User: The target is phosphoribosyl-ATP pyrophosphatase, or possibly one domain of it: MELYDEILARQLAPKEGSYTTYLFSKGLDKILKKVGEEATEVVIAAKNHDKQELIAETADLFYHTLVLLAEEGVSLTEIEAELESRQGKISQTKDRATITDL

The starting nanobody, numbered sequentially along its chain, is: QVQLVESGGGLVQAGGSLRLSCAASGSDISRRVSGWYRQAPGKQRELVAAINFLGVINYADSVKGRFTLSRDNAKNTVYLQMNSLKPEDTAVYYCNVRYGYDYWGQGTQVTVSS

Structure prediction before any mutation:
């Protein structure tokens, strides 16, 4: 069973004691906070060259991003279509000399 | 402010049908989980049916095959078609929309006589 389908099922049928149910009950701001926190932990793990922590924090980031997508009503099919529209264009990346700092 | 207005309840004989409607304002239900709960006297409120933004529907086991949840996104309205009604379906039915918080309608009485 795909993780996103499990998240959607929990959104439809809340379950006491479920962390996913807790996130949906807290709403968008809590979910966004978790996404930001996990993204920061991914950066730290990568800077530390800690493979196990990077795996764990990346999985946590993916999980919370999927909860965010469910909260805002965005399907994985829509994400996949966006990524597929960019297929082939990845090999045509912008000239790095023209990239501005973010 | 999210507001939910239910209609369609009433008295019906066993085996009969009713259609409940819930018109929502203040929230786009096409992007939310919405549906119906019910509460019989002396019992806890229980899920009847809910639909998500993909149109996937979850039904309580006790109503599967008899109740059909649907949604009209243009009217921002969710419907519950209740067929083959039983005395056990007698309850106050509440419309629910969830986005961070549970939003509830005022409730509509459904009474099924034997």
């Amino acid at each position: 069973m795909e993780l996103y389908d499990e998240i959607l099922a929990r959104q439809l049928a809340p379950k006491e004691g479920s962390y996913t149910t807790y996130l949906f009950s807290k709403g968008l701001d809590k979910i966004l906070k978790k996404v930001g926190e996990e993204a920061t932990e991914v950066v730290i793990a990568a800077k530390n060259h800690d493979k196990q922590e990077l795996i764990a924090e990346t999985a946590d980031l993916f999980y919370h991003t999927l909860v965010l997508l469910a909260e805002e009503g965005v399907s994985l099919t829509e994400i996949e279509a966006e990524l597929e529209s960019r297929q082939g264009k990845i090999s045509q990346t912008k000239d790095r000399a023209t990239i501005t700092d973010l | 402010q999210v507001q939910l207005v239910e209609s369609g309840g009433g008295l019906v004989q066993a085996g009969g049908s009713l259609r409940l409607s819930c018109a929502a304002s203040g929230s786009d239900i096409s992007r939310r989980v919405s549906g119906w709960y019910r509460q019989a006297p002396g019992k806890q409120r229980e899920l009847v049916a809910a639909i998500n933004f993909l149109g996937v529907i979850n039904y309580a086991d006790s109503v599967k095959g008899r109740f059909t949840l649907s949604r009209d996104n243009a009217k921002n309205t969710v419907y519950l078609q209740m067929n083959s009604l039983k005395p056990e379906d007698t309850a106050v039915y509440y419309c629910n929309v969830r986005y961070g918080y549970d939003y509830w309608g005022q409730g509509t009485q459904v009474t099924v006589s034997s």

Reply: All structures and binding effects here are a model's predictions, presumably reasonable but not measured.

User: The first trial is Val33Ile/Asn52Ile/Leu54Phe. In the binder, Val33 of CDR1 rests on target Gln11. In CDR2, Asn52 rests on target Leu12, and Leu54 grazes Leu8 and Ser75.

Reply: This is expected to hurt badly. The model finds no reliable way to dock the variant. Added bulk may crowd the interface, but no single swap can be blamed.

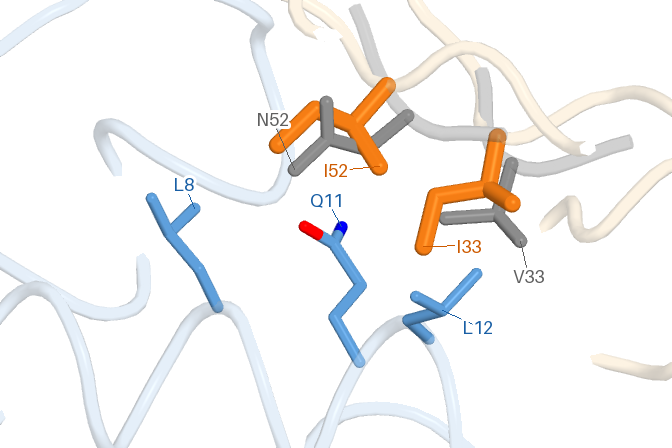
Val33Ile and Asn52Ile near Leu8, Gln11 and Leu12, with old side chains gray, new ones orange and target residues blue. The close-ups each come from a single predicted structure, whose polar contacts are dashed; the description keeps to bonds found in a majority of the models.

User: What about Arg31Asn? This CDR1 arginine hydrogen-bonds to the backbone of target Gly73.

Reply: The calculation favors it, and it becomes the incumbent. Asn31 only brushes target Glu72 and Gly73, but binder Arg32 gains a salt bridge with Glu72 and a hydrogen bond to the Glu71 backbone. The benefit probably comes through this neighbor.

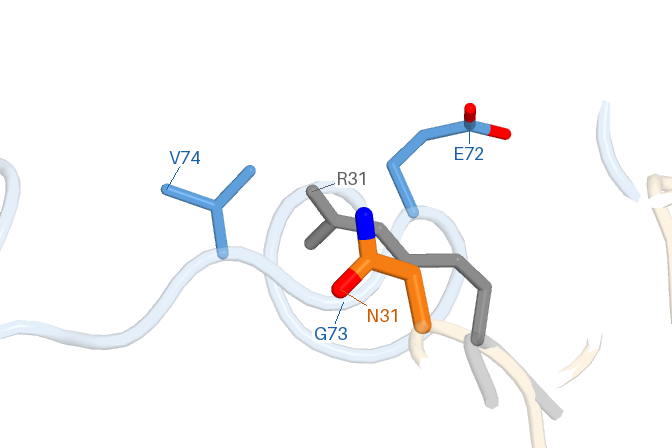
Arg31Asn with target Glu72, Gly73 and Val74.

User: And Asn58Tyr, in CDR2? Asn58 lies against target Leu12 and hydrogen-bonds to its backbone.

Reply: It is predicted to be harmful, so Asn58 stays. The tyrosine covers target Leu12 and Ala13 without the hydrogen bond, and binder Gly100 loses its backbone bond to Glu71. In this pose, the added packing apparently cannot repay those losses.

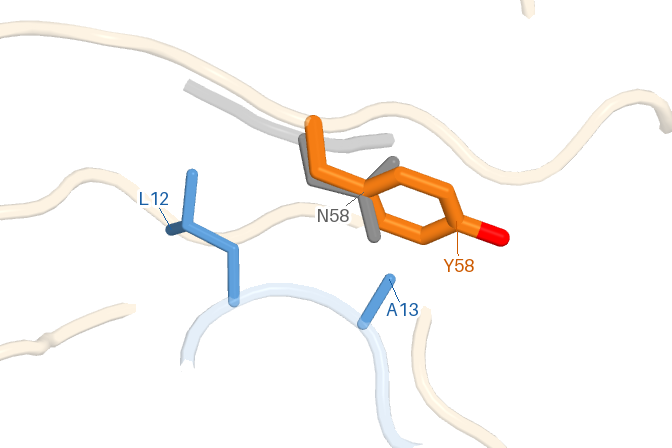
Asn58Tyr with target Leu12 and Ala13.

User: How does Phe53Gln/Val56Lys/Asn58Tyr fare, all in CDR2? Phe53 sits on target Leu8, Gly73, Val74 and Ser75. Val56 and Asn58 touch Leu12, with Asn58 bonded to its backbone.

Reply: The set is predicted to stabilize the complex and is carried forward. The binder shifts, and Gln53 hydrogen-bonds to target Gln11 and the Glu71 backbone. Lys56 lies on Leu8, and Tyr58 on Leu12 and Ala13. Binder Asn52 gains a bond to Gln11, Leu54 settles on Leu8 and framework Leu47 meets Ala13, while Arg32 loses its contacts. Since Tyr58 alone is disfavored, the gain likely depends on the rearrangement.

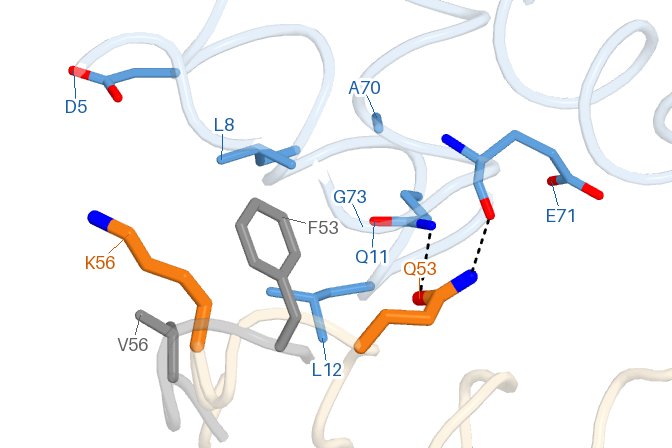
Phe53Gln and Val56Lys with target Leu8, Gln11, Leu12 and Glu71.

User: Next is Asn52His/Leu54Lys/Arg98Tyr. Asn52 bonds to target Gln11 and touches Leu12. Leu54 nestles among Tyr4, Leu8, Gly73, Val74 and Ser75. Arg98, in CDR3, bonds to the backbone of Gln11 and Leu12 and leans on Pro14.

Reply: The calculation strongly disfavors this, yielding no trustworthy pose. Putting a charge into a largely nonpolar patch and removing arginine's hydrogen-bond donors are both plausible causes.

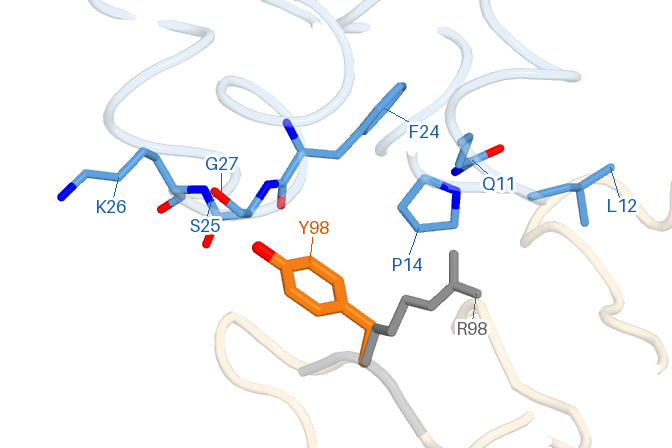
Arg98Tyr, laid onto the earlier design's pose, with target Gln11, Leu12 and Pro14.

User: What of Val33Asp/Leu54Glu/Lys56Ser? Val33 touches target Gln11, Leu54 occupies the patch around Tyr4 and Val74, and Lys56 lies on Leu8.

Reply: A large destabilization is predicted, with no dependable placement. Carboxylates are costly to bury and this target is already acidic, which may explain it, though the swaps are not tested separately.

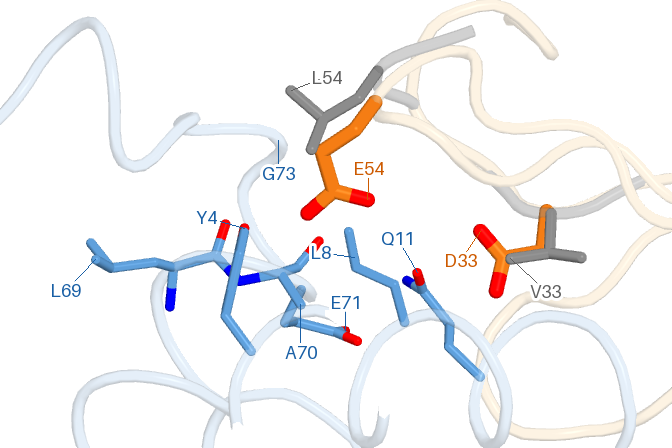
Leu54Glu and Val33Asp, laid onto the earlier design's pose, with target Tyr4, Leu8 and Gln11.

User: Consider Asn31Arg/Arg32His/Asp102Asn, in CDR1 and CDR3. None of these residues steadily touches the target.

Reply: This is expected to help, and it is the new incumbent. Arg31 just grazes target Glu72, while His32 and Asn102 make no lasting contact. The contacts do not explain the gain, although shedding a negative charge might suit an acidic target.

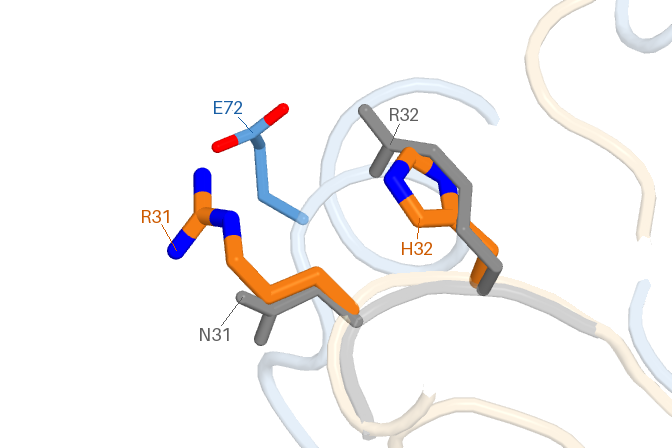
Asn31Arg and Arg32His with target Glu72.

User: And Gln53Phe/Lys56Thr/Arg98His? Gln53 bonds to target Gln11 and the Glu71 backbone, Lys56 touches Leu8, and Arg98 holds the backbone of Gln11 and Leu12.

Reply: It is expected to hurt. The binder moves, placing Phe53 on target Leu8 and Gly73 through Ser75, and Thr56 on Leu12, while His98 bonds to Glu71. Binder Arg31 and Gly100 gain hydrogen bonds, but Asn52 releases Gln11 and Leu54 leaves Leu8 and Gly73. The phenylalanine seems to compete with Leu54 for the same patch.

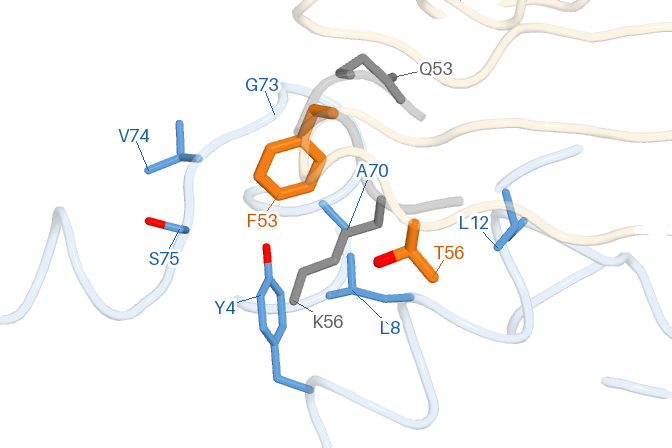
Gln53Phe and Lys56Thr with target Leu8, Leu12, Gly73 and Val74.

User: How about Val33Leu/Ala50Val/Arg98Ile? Val33 meets target Gln11, Ala50 in CDR2 meets Leu12, and Arg98 bonds to the backbone of those residues.

Reply: The prediction is that this is very harmful, and no convincing complex emerges. Isoleucine cannot replace arginine's hydrogen bonds, and the larger residues at 33 and 50 may not fit.

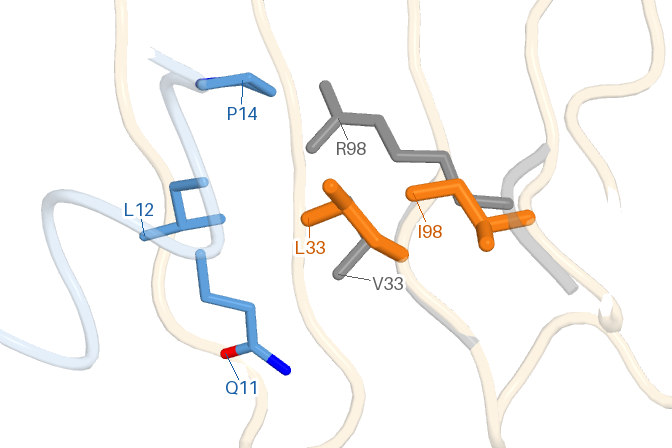
Arg98Ile and Val33Leu, laid onto the earlier design's pose, with target Gln11, Leu12 and Pro14.

User: Take Arg98Gln/Gly100Tyr/Tyr101His, all in CDR3. Arg98 grips the target backbone beside Pro14, Gly100 skims Phe24 and Ser25, and Tyr101 skims Ser25.

Reply: This is strongly disfavored. Gln98 only brushes target Gln11 and Pro14, Tyr100 hardly reaches Ser25, and His101 has no steady partner. Glutamine can donate hydrogen bonds but may be too short here, and the other swaps add nothing to compensate.

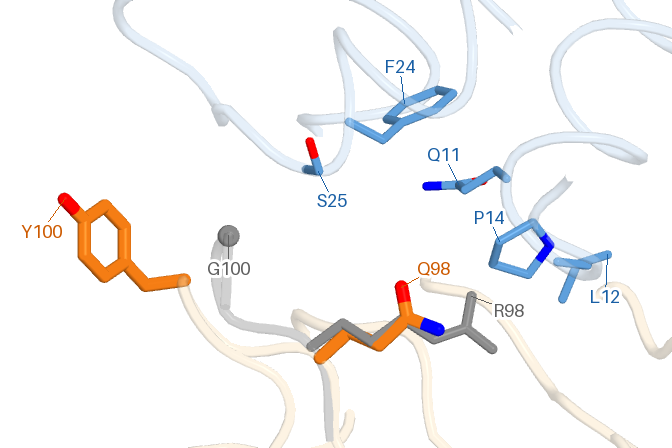
Arg98Gln and Gly100Tyr with target Gln11, Pro14, Phe24 and Ser25.

User: What does Gln53Glu do alone? Gln53 hydrogen-bonds to target Gln11 and the Glu71 backbone.

Reply: It is predicted to destabilize the complex severely, leaving no credible pose. Glutamate has nearly the same shape, so chemistry is the likely cause. It cannot donate a hydrogen bond to a backbone carbonyl, and it brings negative charge near target Glu71 and Glu72.

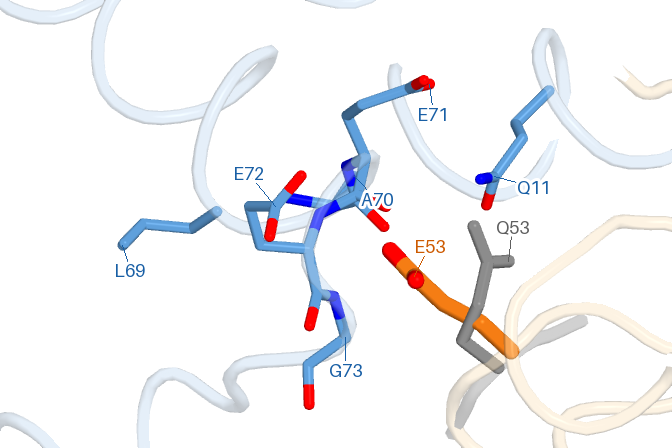
Gln53Glu, laid onto the earlier design's pose, with target Gln11, Glu71 and Glu72.

User: And Leu54Val? Leu54 contacts target Tyr4, Leu8, Gly73, Val74 and Ser75.

Reply: Expect it to hurt considerably. Valine keeps target Gly73 and Val74 but loses Tyr4, Leu8 and Ser75. Being nonpolar is apparently insufficient without the length to span the patch.

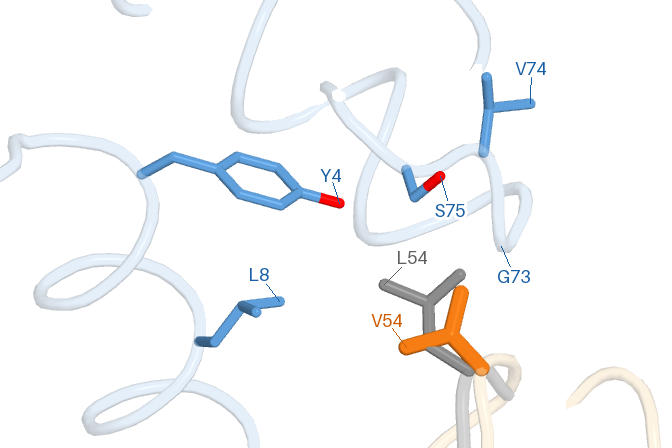
Leu54Val with target Tyr4, Leu8, Gly73 and Val74.

User: What about Leu54Phe, replacing that leucine in the same patch?

Reply: The calculation disfavors it, though less than valine. The ring keeps most of the patch but loses target Tyr4, and binder Gln53 switches its backbone partner from Glu71 to Ala70. A bulky, flat side chain probably fits less well and nudges its neighbor.

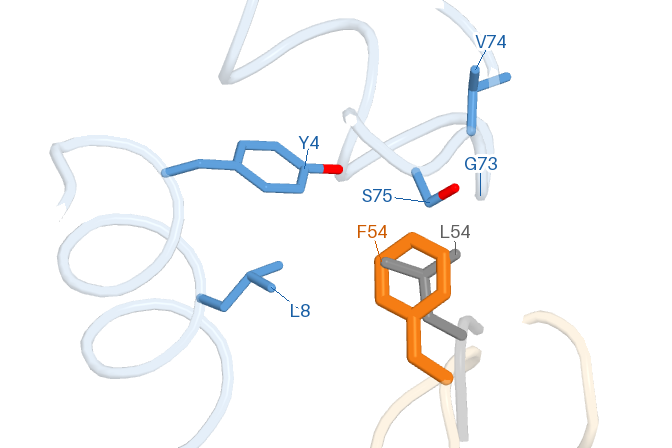
Leu54Phe with target Tyr4, Leu8, Val74 and Ser75.

User: Next comes Gln53Phe/Lys56Val/Tyr58Asn, restoring the starting CDR2. Gln53 bonds to target Gln11 and Glu71, Lys56 touches Leu8, and Tyr58 covers Leu12 and Ala13.

Reply: This is predicted to be very harmful. The pose changes, with Phe53 on target Gly73 through Ser75, Val56 on Leu12, and Asn58 bonded to the Leu12 backbone again. Binder Gly100 gains a backbone bond with Leu28, but Leu47 leaves Ala13, Asn52 leaves Gln11 and Leu54 leaves Leu8. Those are the contacts the forward swaps bring, suggesting that the set establishes the incumbent's pose.

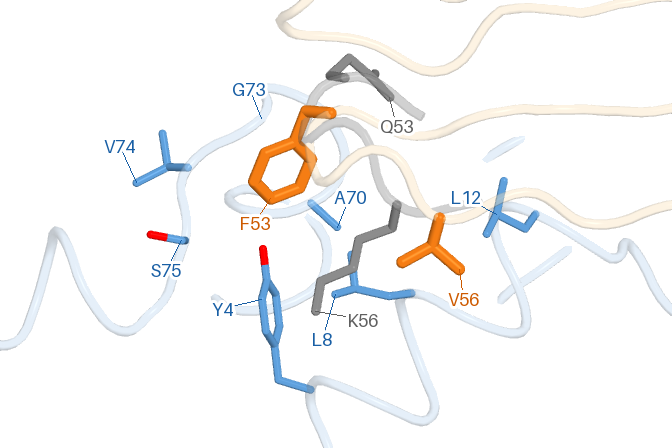
Gln53Phe and Lys56Val with target Leu8, Leu12, Gly73 and Val74.

User: How does Arg98Leu fare? Arg98 bonds to the backbone of target Gln11 and Leu12 and rests on Pro14.

Reply: It is predicted to destabilize the complex. Leucine lies against target Phe24 and Ser25 instead. This lone swap suggests that nonpolar contact there is worth less than arginine's hold on the backbone.

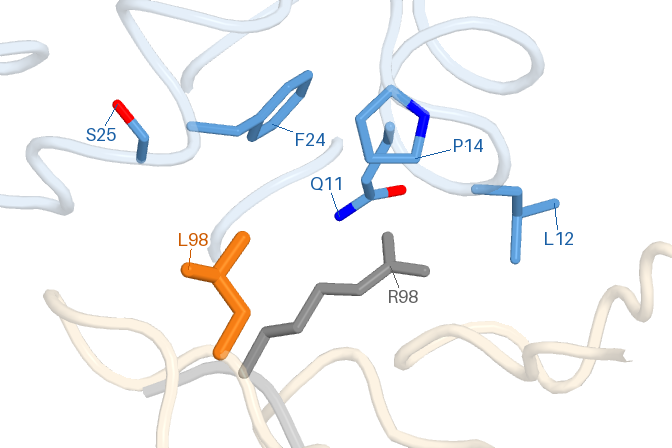
Arg98Leu with target Gln11, Leu12, Pro14, Phe24 and Ser25.

User: And Gln53Phe/Gly55Ala/Tyr101Arg? Gln53 bonds to target Gln11 and Glu71, Gly55 in CDR2 has no steady contact, and Tyr101 grazes Ser25.

Reply: The set is expected to hurt greatly. The binder shifts as Phe53 takes target Leu8 and Gly73 through Ser75. Ala55 stays clear, and Arg101 only brushes Glu71. Binder Gly100 gains bonds to Leu28 and Glu71, but Leu47, Asn52 and Leu54 lose Ala13, Gln11 and Leu8 respectively. The recurring pattern points toward Phe53, without isolating it.

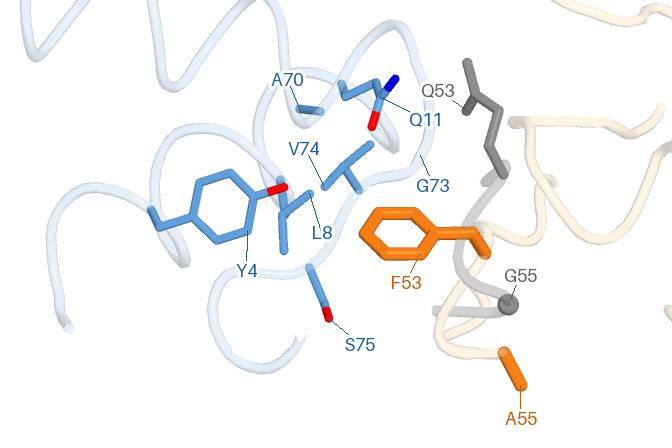
Gln53Phe and Gly55Ala with target Leu8, Gln11, Gly73 and Val74.

User: What about Ile51Tyr/Leu54Phe/Tyr58Arg, in CDR2? Ile51 skims target Leu12, Leu54 fills its patch, and Tyr58 lies on Leu12 and Ala13.

Reply: The calculation heavily disfavors it. In a shifted pose, Tyr51 still only skims target Leu12, Phe54 covers the patch, and Arg58 touches Ala9 and Leu12. Binder Val33 and framework Tyr37 engage Leu12, but Asn52 and Arg98 lose their bonds to Gln11, and Gln53 its bond to Glu71. Disrupting that polar network probably outweighs the new contacts.

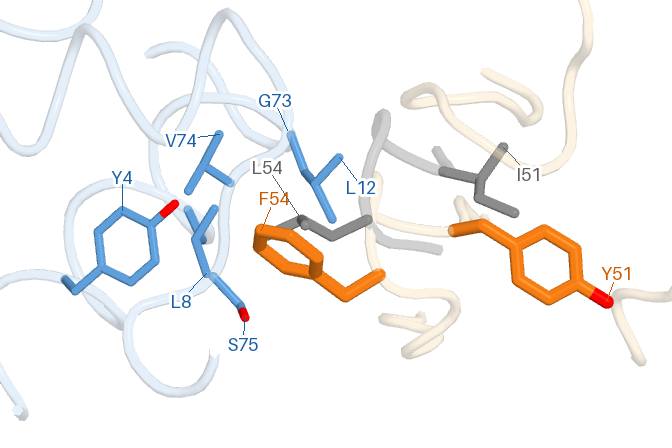
Leu54Phe and Ile51Tyr with target Tyr4, Leu8, Leu12 and Val74.

User: And Asn52Thr/Leu54Gln/Gly100Val? Asn52 bonds to target Gln11, Leu54 sits between Leu8 and Val74, and Gly100 grazes Phe24 and Ser25.

Reply: Substantial harm is predicted, and the model cannot place the binder reliably. Threonine may fall short of target Gln11, glutamine may be too polar for the patch, and valine may strain CDR3. Their effects cannot be separated.

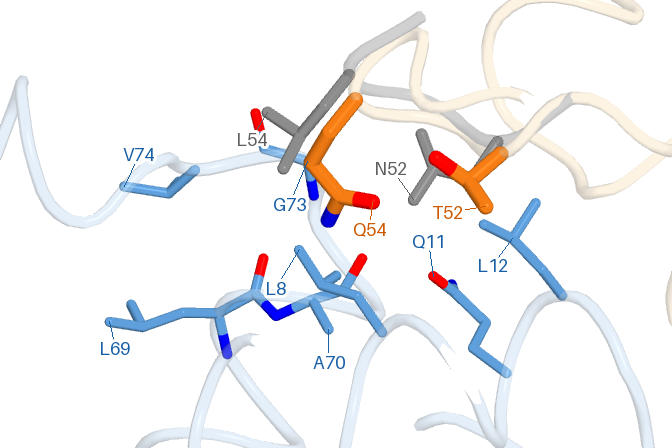
Leu54Gln and Asn52Thr, laid onto the earlier design's pose, with target Leu8, Gln11 and Val74.

User: Which design is best overall?

Reply: The incumbent from the seventh trial, which differs from the start by Arg32His/Phe53Gln/Val56Lys/Asn58Tyr/Asp102Asn. It is strongly favored over the start, although its predicted interface is only moderately confident.

Its sequence is: QVQLVESGGGLVQAGGSLRLSCAASGSDISRHVSGWYRQAPGKQRELVAAINQLGKIYYADSVKGRFTLSRDNAKNTVYLQMNSLKPEDTAVYYCNVRYGYNYWGQGTQVTVSS

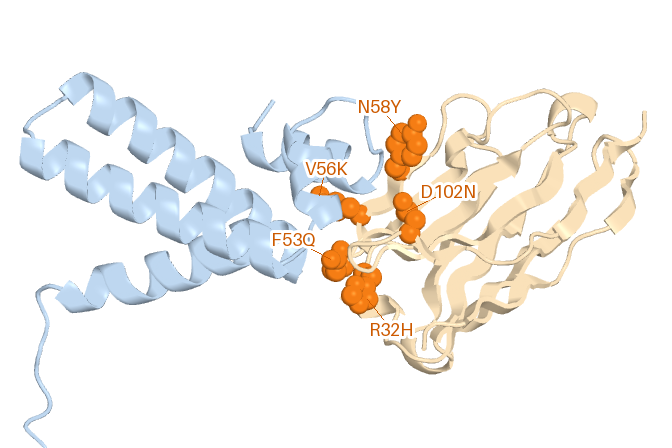
The whole final complex, with the target pale blue, the binder pale orange and side chains that differ from the start as orange spheres.

User: What does this target want from a binder?

Reply: The predictions favor an interface carried by CDR2 and Arg98. Position 54 wants a medium-sized nonpolar side chain to span target Tyr4, Leu8 and Gly73 through Ser75, and leucine beats both valine and phenylalanine. Position 53 wants a neutral hydrogen-bond donor, with glutamine linking target Gln11 to the Glu71 backbone while Asn52 also engages Gln11. Position 98 wants arginine's long reach to the backbone of target Gln11 and Leu12.

Around these, binder Val33, Leu47, Ala50, Lys56 and Tyr58 cover the target stretch from Leu8 to Ala13, with Tyr58 favored only alongside Gln53 and Lys56. The calculations argue against an acid at 53, a smaller or bulkier residue at 54, and losing Arg98. On evidence from combined swaps alone, they also discourage phenylalanine at 53, polar or charged residues at 54, and extra bulk at 33 and 50.